The target is a helix-turn-helix transcriptional regulator from Cyanobacteriota.

Target sequence: MPKKPDPPSPTEISPLKQLREELGMSQEDFARALGISGQTVSRWELRKNVPTFTVQQMKALERLLQTIGKTILDLPDQL

Starting nanobody, numbered sequentially like the target: DVQLVESGGGLVNPGGSLRLSCAASGRTLSRYVTGWFRQAPGKEREFVVAIFRSIIVYDAVSLEGRFTISRDNAKNTVYLQINSLRPEDTAVYYCASGNLRALVNADLPSEYDYWGQGTLVTVSS

In silico complex, binder last:
């Protein structure tokens, strides 16, 4: 009998990692697009730091979301 | 009828801390962008930080370490914790509310349709 893997729960998966993977971007590419370090992205995805943005980074994030037909409204309530 | 009321301002010594409050009626703040602006004497009103859901936007990275925004949905209130206060932080602090477009243009006062009366923060020199 093939063993079906359990789907990951939403609370166990970083919403930013999900977004980055949906964009098809590495941590480094995502960091470059936002003008931050890959280490910062990694810490956000590991939930070690709460994500915060500058105005320019928020504009960059909105542009990335638009490439997959999304907006800030499509982000989950918790990042 | 939307109303925003700031409170928590006062006179503090350098290095001290204050927590400002922005209590809202007529609008559920968890569904809108809430921003903090400040205006020092003789200067233009400037953006500090804004919040929408879990998303926080600062005017600059340098503010992130001293200014912390949070929201209490049960009280329909947004807070601004200001630590390590300096004389340069002396200003009237305003809270403002706007639609989602304000989040991507958070530093533009014209993106916010409701404003509080302001609360004065004075840091002694």
């Amino acid at each position: 009998m093939p063993k079906k893997p359990d789907p990951p729960s939403p609370t166990e998966i970083s919403p930013l990692k999900q977004l980055r993977e949906e964009l098809g971007m590495s941590q480094e590419d995502f960091a470059r697009a936002l003008g931050i370090s890959g280490q910062t992205v990694s810490r956000w995805e590991l939930r070690k730091n709460v994500p915060t943005f500058t105005v320019q980074q928020m504009k960059a994030l909105e542009r990335l979301l638009q490439t997959i037909g999304k907006t800030i409204l499509d982000l989950p309530d918790q990042l | 009828d939307v109303q925003l009321v700031e409170s928590g301002g006062g006179l503090v010594n350098p290095g001290g801390s204050l927590r400002l409050s922005c209590a809202a009626s007529g609008r559920t703040l968890s569904r809108y962008v809430t921003g903090w602006f400040r205006q020092a004497p003789g200067k233009e009103r400037e953006f500090v930080v804004a919040i929408f859901r879990s998303i926080i936007v600062y005017d600059a990275v340098s503010l992130e370490g001293r200014f912390t925004i949070s929201r209490d949905n049960a009280k329909n209130t947004v807070y601004l914790q200001i630590n390590s206060l300096r004389p340069e932080d002396t200003a009237v602090y305003y809270c403002a509310s706007g639609n989602l477009r304000a989040l991507v243009n958070a530093d533009l006062p014209s993106e916010y349709d409701y404003w509080g009366q302001g609360t004065l923060v004075t840091v002694s020199s």

All structures here are computed, not measured, so every effect on binding is a prediction.

What happens when the binder's aspartate 107 is changed to proline? Asp107, in CDR3, rests against the target's Val55. The substitution is predicted to destabilize the complex severely, and the starting design remains the current lead. No reliable binding mode emerges; proline's rigid ring may not suit the loop as it stands.

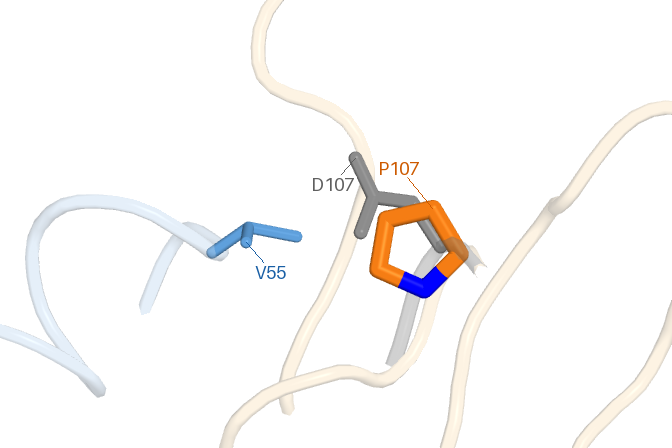
Aspartate 107 to proline near the target's Val55, with the old side chain gray, the new one orange and target residues blue. In every panel, a dashed line is a polar contact in that particular model; only those that persist from model to model count as bonds in the text.

How does a mutant combining isoleucine 56 to leucine, tyrosine 58 to aspartate and asparagine 105 to aspartate fare? In CDR2, Ile56 and Tyr58 lie against the target's Thr52 and form backbone hydrogen bonds with its Phe53, Tyr58 also with Val55. Asn105 in CDR3 grazes the target's Lys59. This mutant underperforms in silico. Leu56 keeps its contacts and Asp105 gains a salt bridge to Lys59, but Asp58 retains only the Phe53 bond, and the binder's Glu64 loses its hydrogen bond to Thr52. Those losses may outweigh the new charge pair.

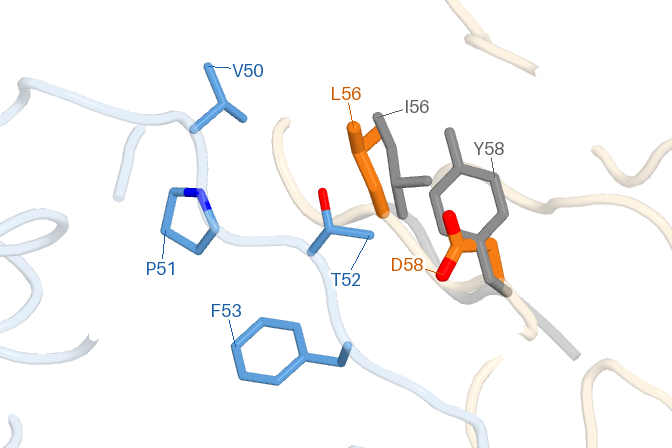
Tyrosine 58 to aspartate and isoleucine 56 to leucine, with the target's Val50, Pro51, Thr52 and Phe53.

Can CDR3 take leucine 100 to isoleucine, leucine 103 to phenylalanine and aspartate 107 to proline together? Leu100 touches the target's Ile72 and Leu73, Leu103 its Met58, and Asp107 its Val55. The combination is predicted to be highly damaging and yields no dependable pose. The proline fared as badly alone, so we learn little about the other two.

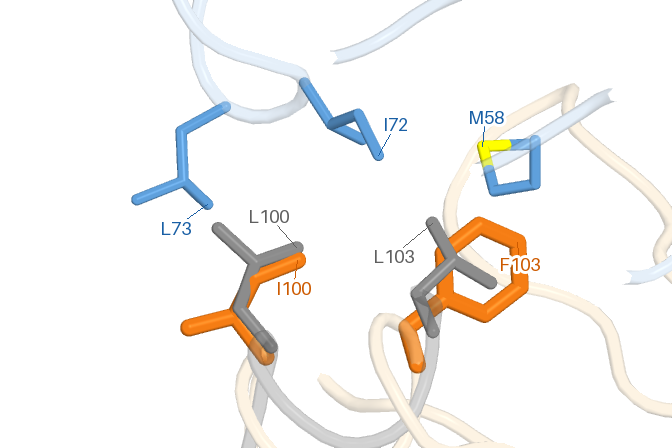
Leucine 100 to isoleucine and leucine 103 to phenylalanine, with the target's Met58, Ile72 and Leu73.

What about isoleucine 56 to threonine? The isoleucine sits against the target's Thr52 while its backbone bonds to Phe53. The mutant outperforms in silico and becomes the current lead. Thr56 makes the same contacts, so these do not explain the gain. Threonine keeps the branched shape that favors an extended backbone, and its hydroxyl may better suit a polar neighbor.

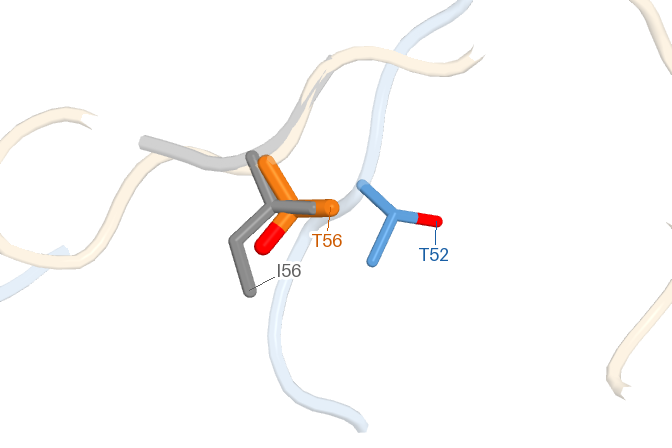
Isoleucine 56 to threonine beside the target's Thr52.

What does valine 57 to lysine do? This CDR2 valine nestles among the target's Thr54, Val55 and Met58. Here the prediction is a strongly destabilized complex, with no trustworthy placement of the binder. A long, charged side chain probably fits poorly in this largely nonpolar spot.

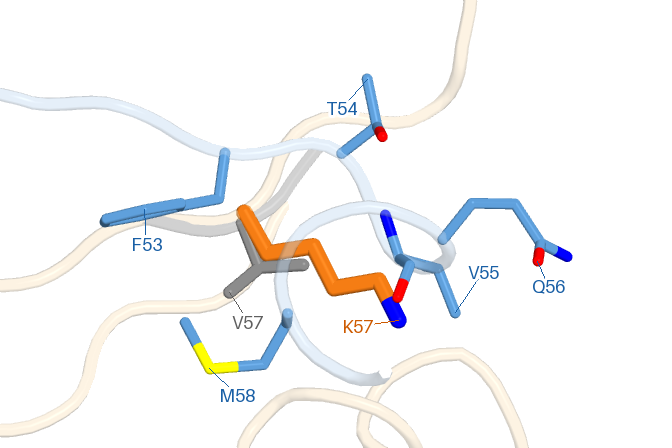
Valine 57 to lysine, overlaid on the earlier pose, with the target's Phe53, Thr54, Val55, Gln56 and Met58.

How does aspartate 107 to tyrosine compare with the current lead? The aspartate still leans on the target's Val55. The mutant underperforms badly in silico. Its pose is uncertain, and one possibility is that the loop has no room for an aromatic ring here.

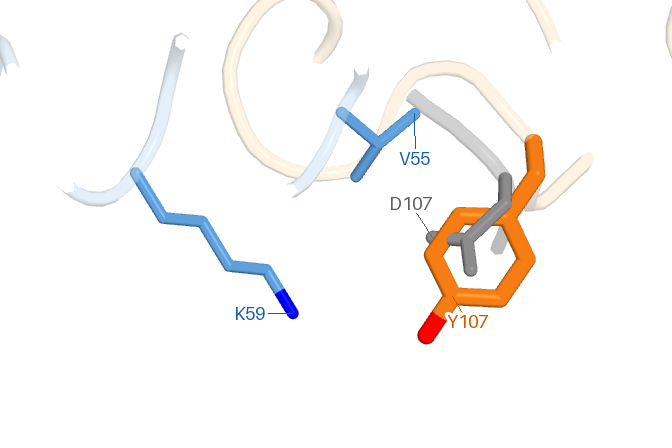
Aspartate 107 to tyrosine near the target's Val55 and Lys59.

What follows from leucine 103 to tryptophan? In the current lead, Leu103 contacts the target's Ile72. The substitution is predicted to be damaging. Trp103 reaches both Met58 and Ile72, and the binder's Arg53 and Ile55 pick up contacts with the target's Leu73 and Ile72, respectively. However, the binder's Ser54 loses its hydrogen bond to the target's Leu79 backbone. The large ring may shift the binder, so more contact need not mean a better fit.

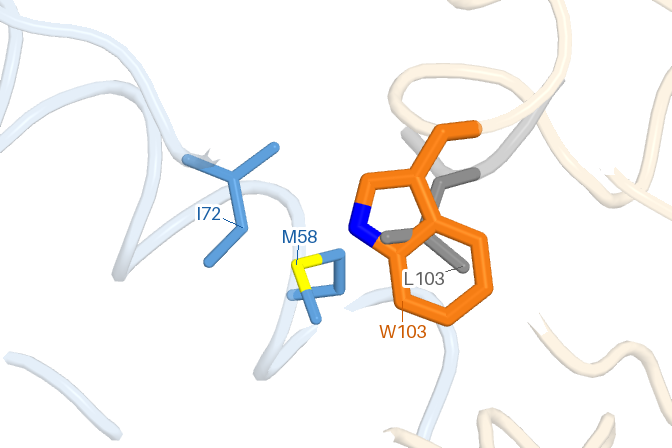
Leucine 103 to tryptophan, with the target's Met58 and Ile72.

How does threonine 56 to glutamine play out? Thr56 adjoins the target's Thr52 and shares a backbone bond with its Phe53. In silico, glutamine underperforms, although it preserves both interactions. Polarity alone therefore seems insufficient, and threonine's short, branched shape may matter too.

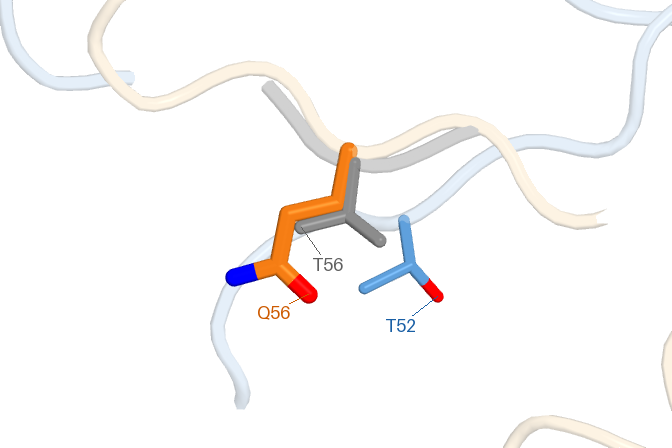
Threonine 56 to glutamine beside the target's Thr52.

What if leucine 100 is changed to histidine? Leu100 now rests on the target's Leu73. This is predicted to stabilize the complex, and the mutant takes over as the current lead. His100 keeps the Leu73 contact, while the binder's Val57 gains one with the target's Phe53. A flat, partly polar ring may let the binder settle more closely, though the contacts give only a hint.

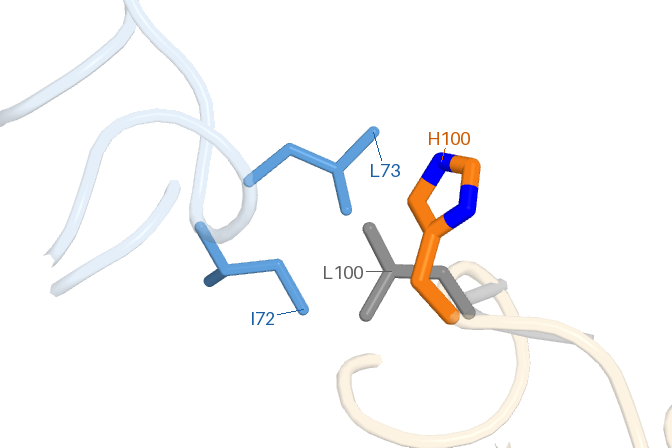
Leucine 100 to histidine, with the target's Ile72 and Leu73.

What comes of combining valine 104 to glycine, aspartate 107 to proline and tyrosine 112 to tryptophan in CDR3? Val104 touches the target's Lys59 and Glu62, with a backbone hydrogen bond to Lys59. Asp107 meets the target's Val55, and Tyr112 has no lasting target contact. The trio is predicted to be advantageous, and all three enter the current lead. The Gly104 backbone bonds to Glu62 instead, Pro107 lies on Val55, Trp112 still makes no consistent contact, and the binder's Ile55 reaches the target's Ile72. Glycine's flexibility might let the loop accommodate the proline that fared so poorly before. However, positions 56 and 100 have also changed since then, and no single substitution can take the credit.

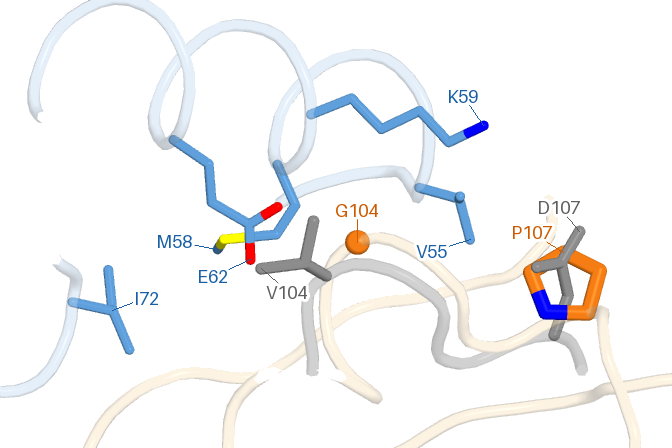
Valine 104 to glycine and aspartate 107 to proline, with the target's Val55, Met58, Lys59, Glu62 and Ile72.

What is the effect of phenylalanine 52 to tyrosine? This CDR2 ring lies against the target's Ile72 and Leu73. The mutant underperforms the current lead in silico. Tyr52 holds on to Ile72 but loses Leu73, perhaps because its hydroxyl is awkward on so hydrophobic a surface.

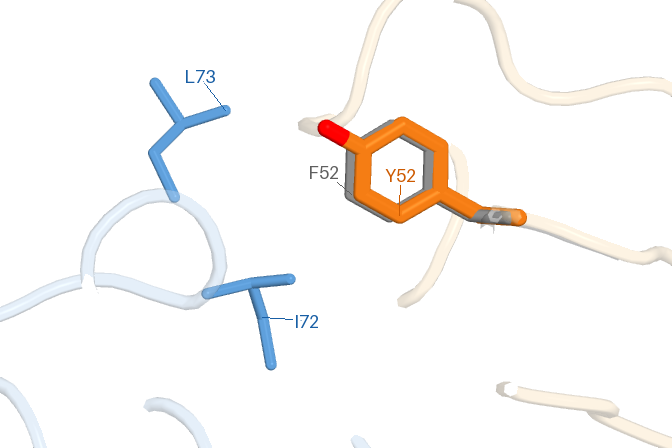
Phenylalanine 52 to tyrosine, with the target's Ile72 and Leu73.

How does leucine 103 to arginine turn out? Leu103 now spans the target's Met58 and Ile72. The predicted damage is severe, and no credible pose is found. Although the target's Glu62 is nearby, this site seems to prefer a medium-sized hydrophobic side chain, which would also fit the tryptophan result.

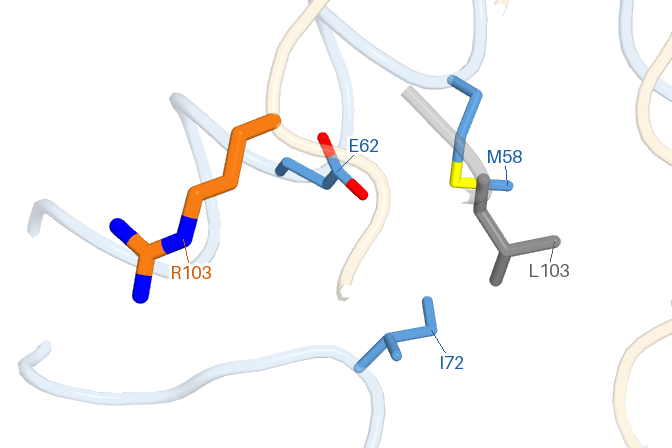
Leucine 103 to arginine, overlaid on the earlier pose, with the target's Met58, Glu62 and Ile72.

And valine 57 to serine? The valine is now surrounded by the target's Phe53, Thr54, Val55 and Met58. Serine is predicted to destabilize the complex greatly, leaving the binding mode unresolved. Taken with lysine, this suggests that the site needs compact nonpolar bulk, which neither residue supplies.

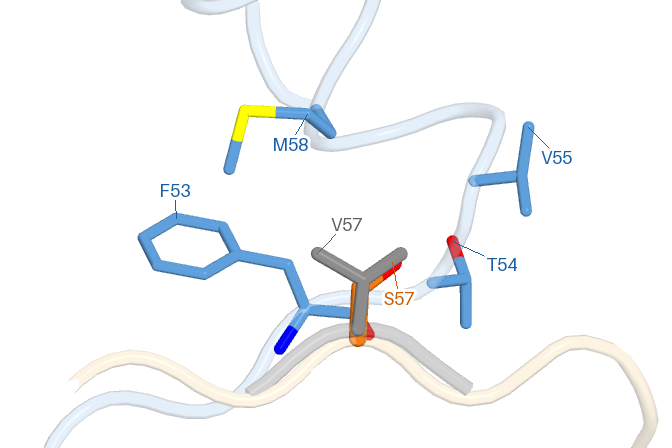
Valine 57 to serine, overlaid on the earlier pose, with the target's Phe53, Thr54, Val55 and Met58.

What changes with aspartate 59 to alanine? Asp59, in CDR2, only brushes the target's Val55. The substitution is predicted to be tolerated, with no clear gain, so the current lead keeps aspartate. Ala59 makes the same glancing contact, suggesting that the charge contributes little.

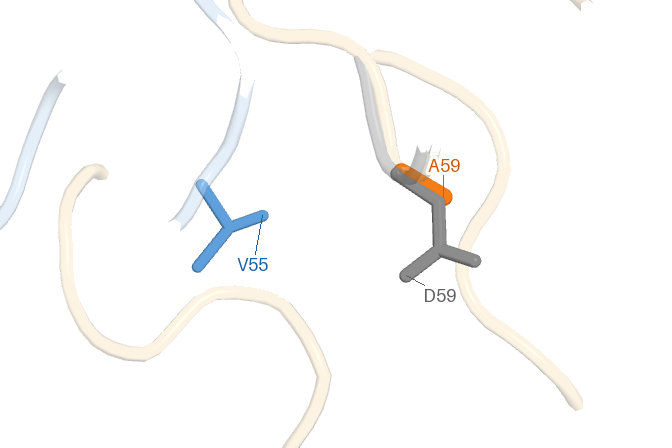
Aspartate 59 to alanine near the target's Val55.

How do tyrosine 58 to leucine, aspartate 59 to asparagine and proline 107 to threonine work together? Tyr58 bonds through its backbone to the target's Phe53 and Val55, while Asp59 skims Val55 and Pro107 presses against it. This mutant underperforms by a wide margin in silico and has no convincing pose. Since position 59 accepted alanine, the other two substitutions are likelier causes, but they cannot be separated.

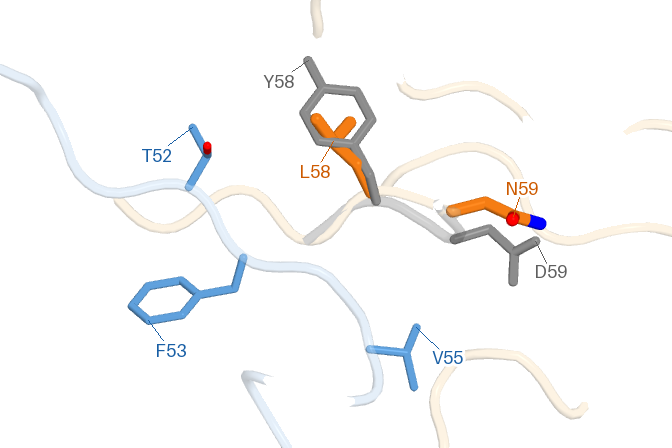
Tyrosine 58 to leucine and aspartate 59 to asparagine, overlaid on the earlier pose, with the target's Thr52, Phe53 and Val55.

What about serine 54 to glutamine with leucine 103 to tryptophan and glycine 104 to asparagine? Ser54 in CDR2 hydrogen-bonds to the backbone of the target's Asp77 and Leu79 and touches its Gln78. Leu103 covers the target's Met58 and Ile72, and Gly104 bonds to its Glu62. Together they are predicted to be very damaging, and the binder cannot be placed with confidence. Every substitution adds bulk, so crowding is plausible, though only the tryptophan has been tried alone.

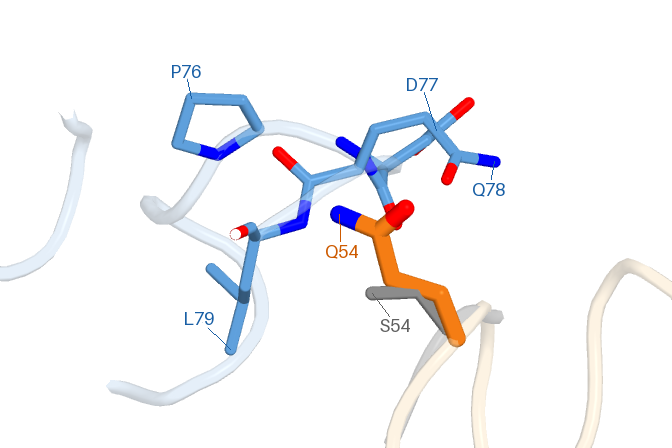
Serine 54 to glutamine, overlaid on the earlier pose, with the target's Pro76, Asp77, Gln78 and Leu79.

Where do valine 57 to tyrosine, aspartate 59 to lysine and leucine 103 to valine take the design? Val57 sits among the target's Phe53, Thr54, Val55 and Met58, Asp59 grazes its Val55, and Leu103 meets its Met58 and Ile72. The complex is predicted to be sharply destabilized, with no well-defined pose. Tyrosine may overfill one hydrophobic site while valine underfills the other, but neither effect is isolated.

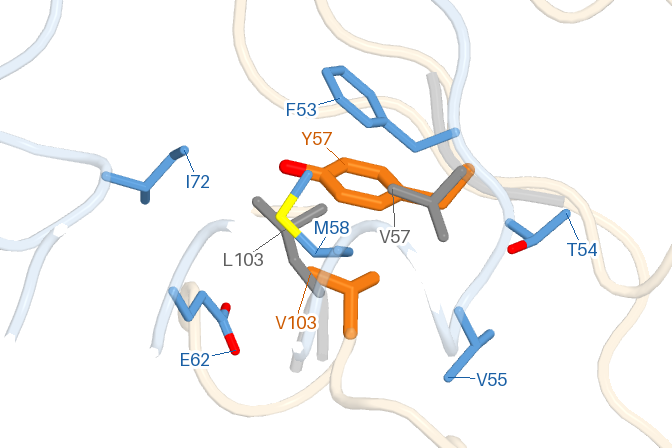
Valine 57 to tyrosine and leucine 103 to valine, overlaid on the earlier pose, with the target's Phe53, Thr54, Val55, Met58, Glu62 and Ile72.

What does aspartate 59 to leucine bring? The aspartate has just its faint contact with the target's Val55. In silico the mutant performs about the same, and the current lead stands. Leu59 only skims the target's Thr54 and Val55, so this position probably lies too near the rim to matter much.

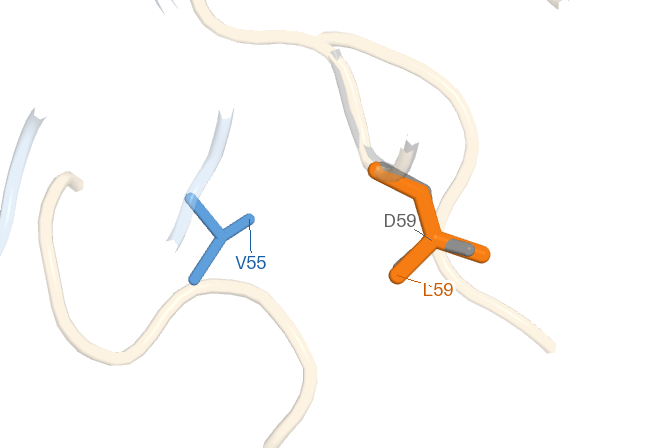
Aspartate 59 to leucine near the target's Val55.

The best design carries isoleucine 56 to threonine, leucine 100 to histidine, valine 104 to glycine, aspartate 107 to proline and tyrosine 112 to tryptophan. It far outperforms the starting nanobody in silico, and its interface is predicted with confidence.

Final sequence: DVQLVESGGGLVNPGGSLRLSCAASGRTLSRYVTGWFRQAPGKEREFVVAIFRSITVYDAVSLEGRFTISRDNAKNTVYLQINSLRPEDTAVYYCASGNHRALGNAPLPSEWDYWGQGTLVTVSS

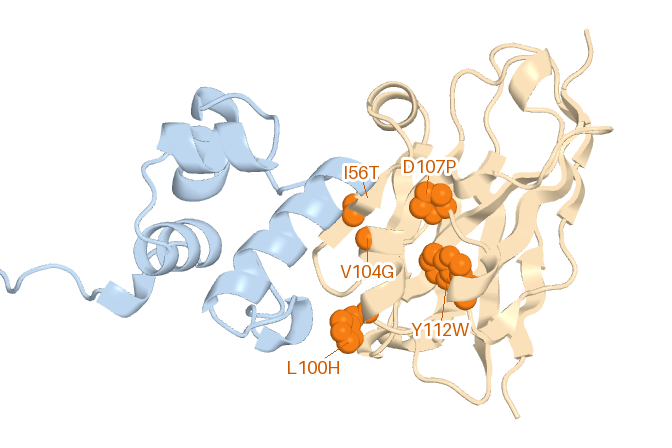
The whole final complex, with the target pale blue, the binder pale orange and side chains that differ from the start as orange spheres.

For this target, the predictions favor a CDR2 whose backbone pairs with the target's Phe53 and Val55, with a short, branched, polar threonine at binder position 56, a compact hydrophobic valine at 57 and tyrosine retained at 58. The target's Met58, Ile72 and Leu73 form a nonpolar surface best served by the binder's Phe52, Ile55, His100 and Leu103. Polar contacts flank it: the binder's Arg53 forms a salt bridge with the target's Asp77, the small Ser54 bonds to the backbone of the target's tail, and framework Glu64 bonds to the target's Thr52. The target's Val55 is covered by framework Phe47 and by Pro107, though that proline is favored only in the design that also has Gly104 and Trp112.

The predictions argue against charged or small polar side chains at binder position 57, tryptophan or arginine at 103, glutamine at 56, and tyrosine at 52 or 107. Position 59 accepts alanine or leucine, with no predicted benefit from either.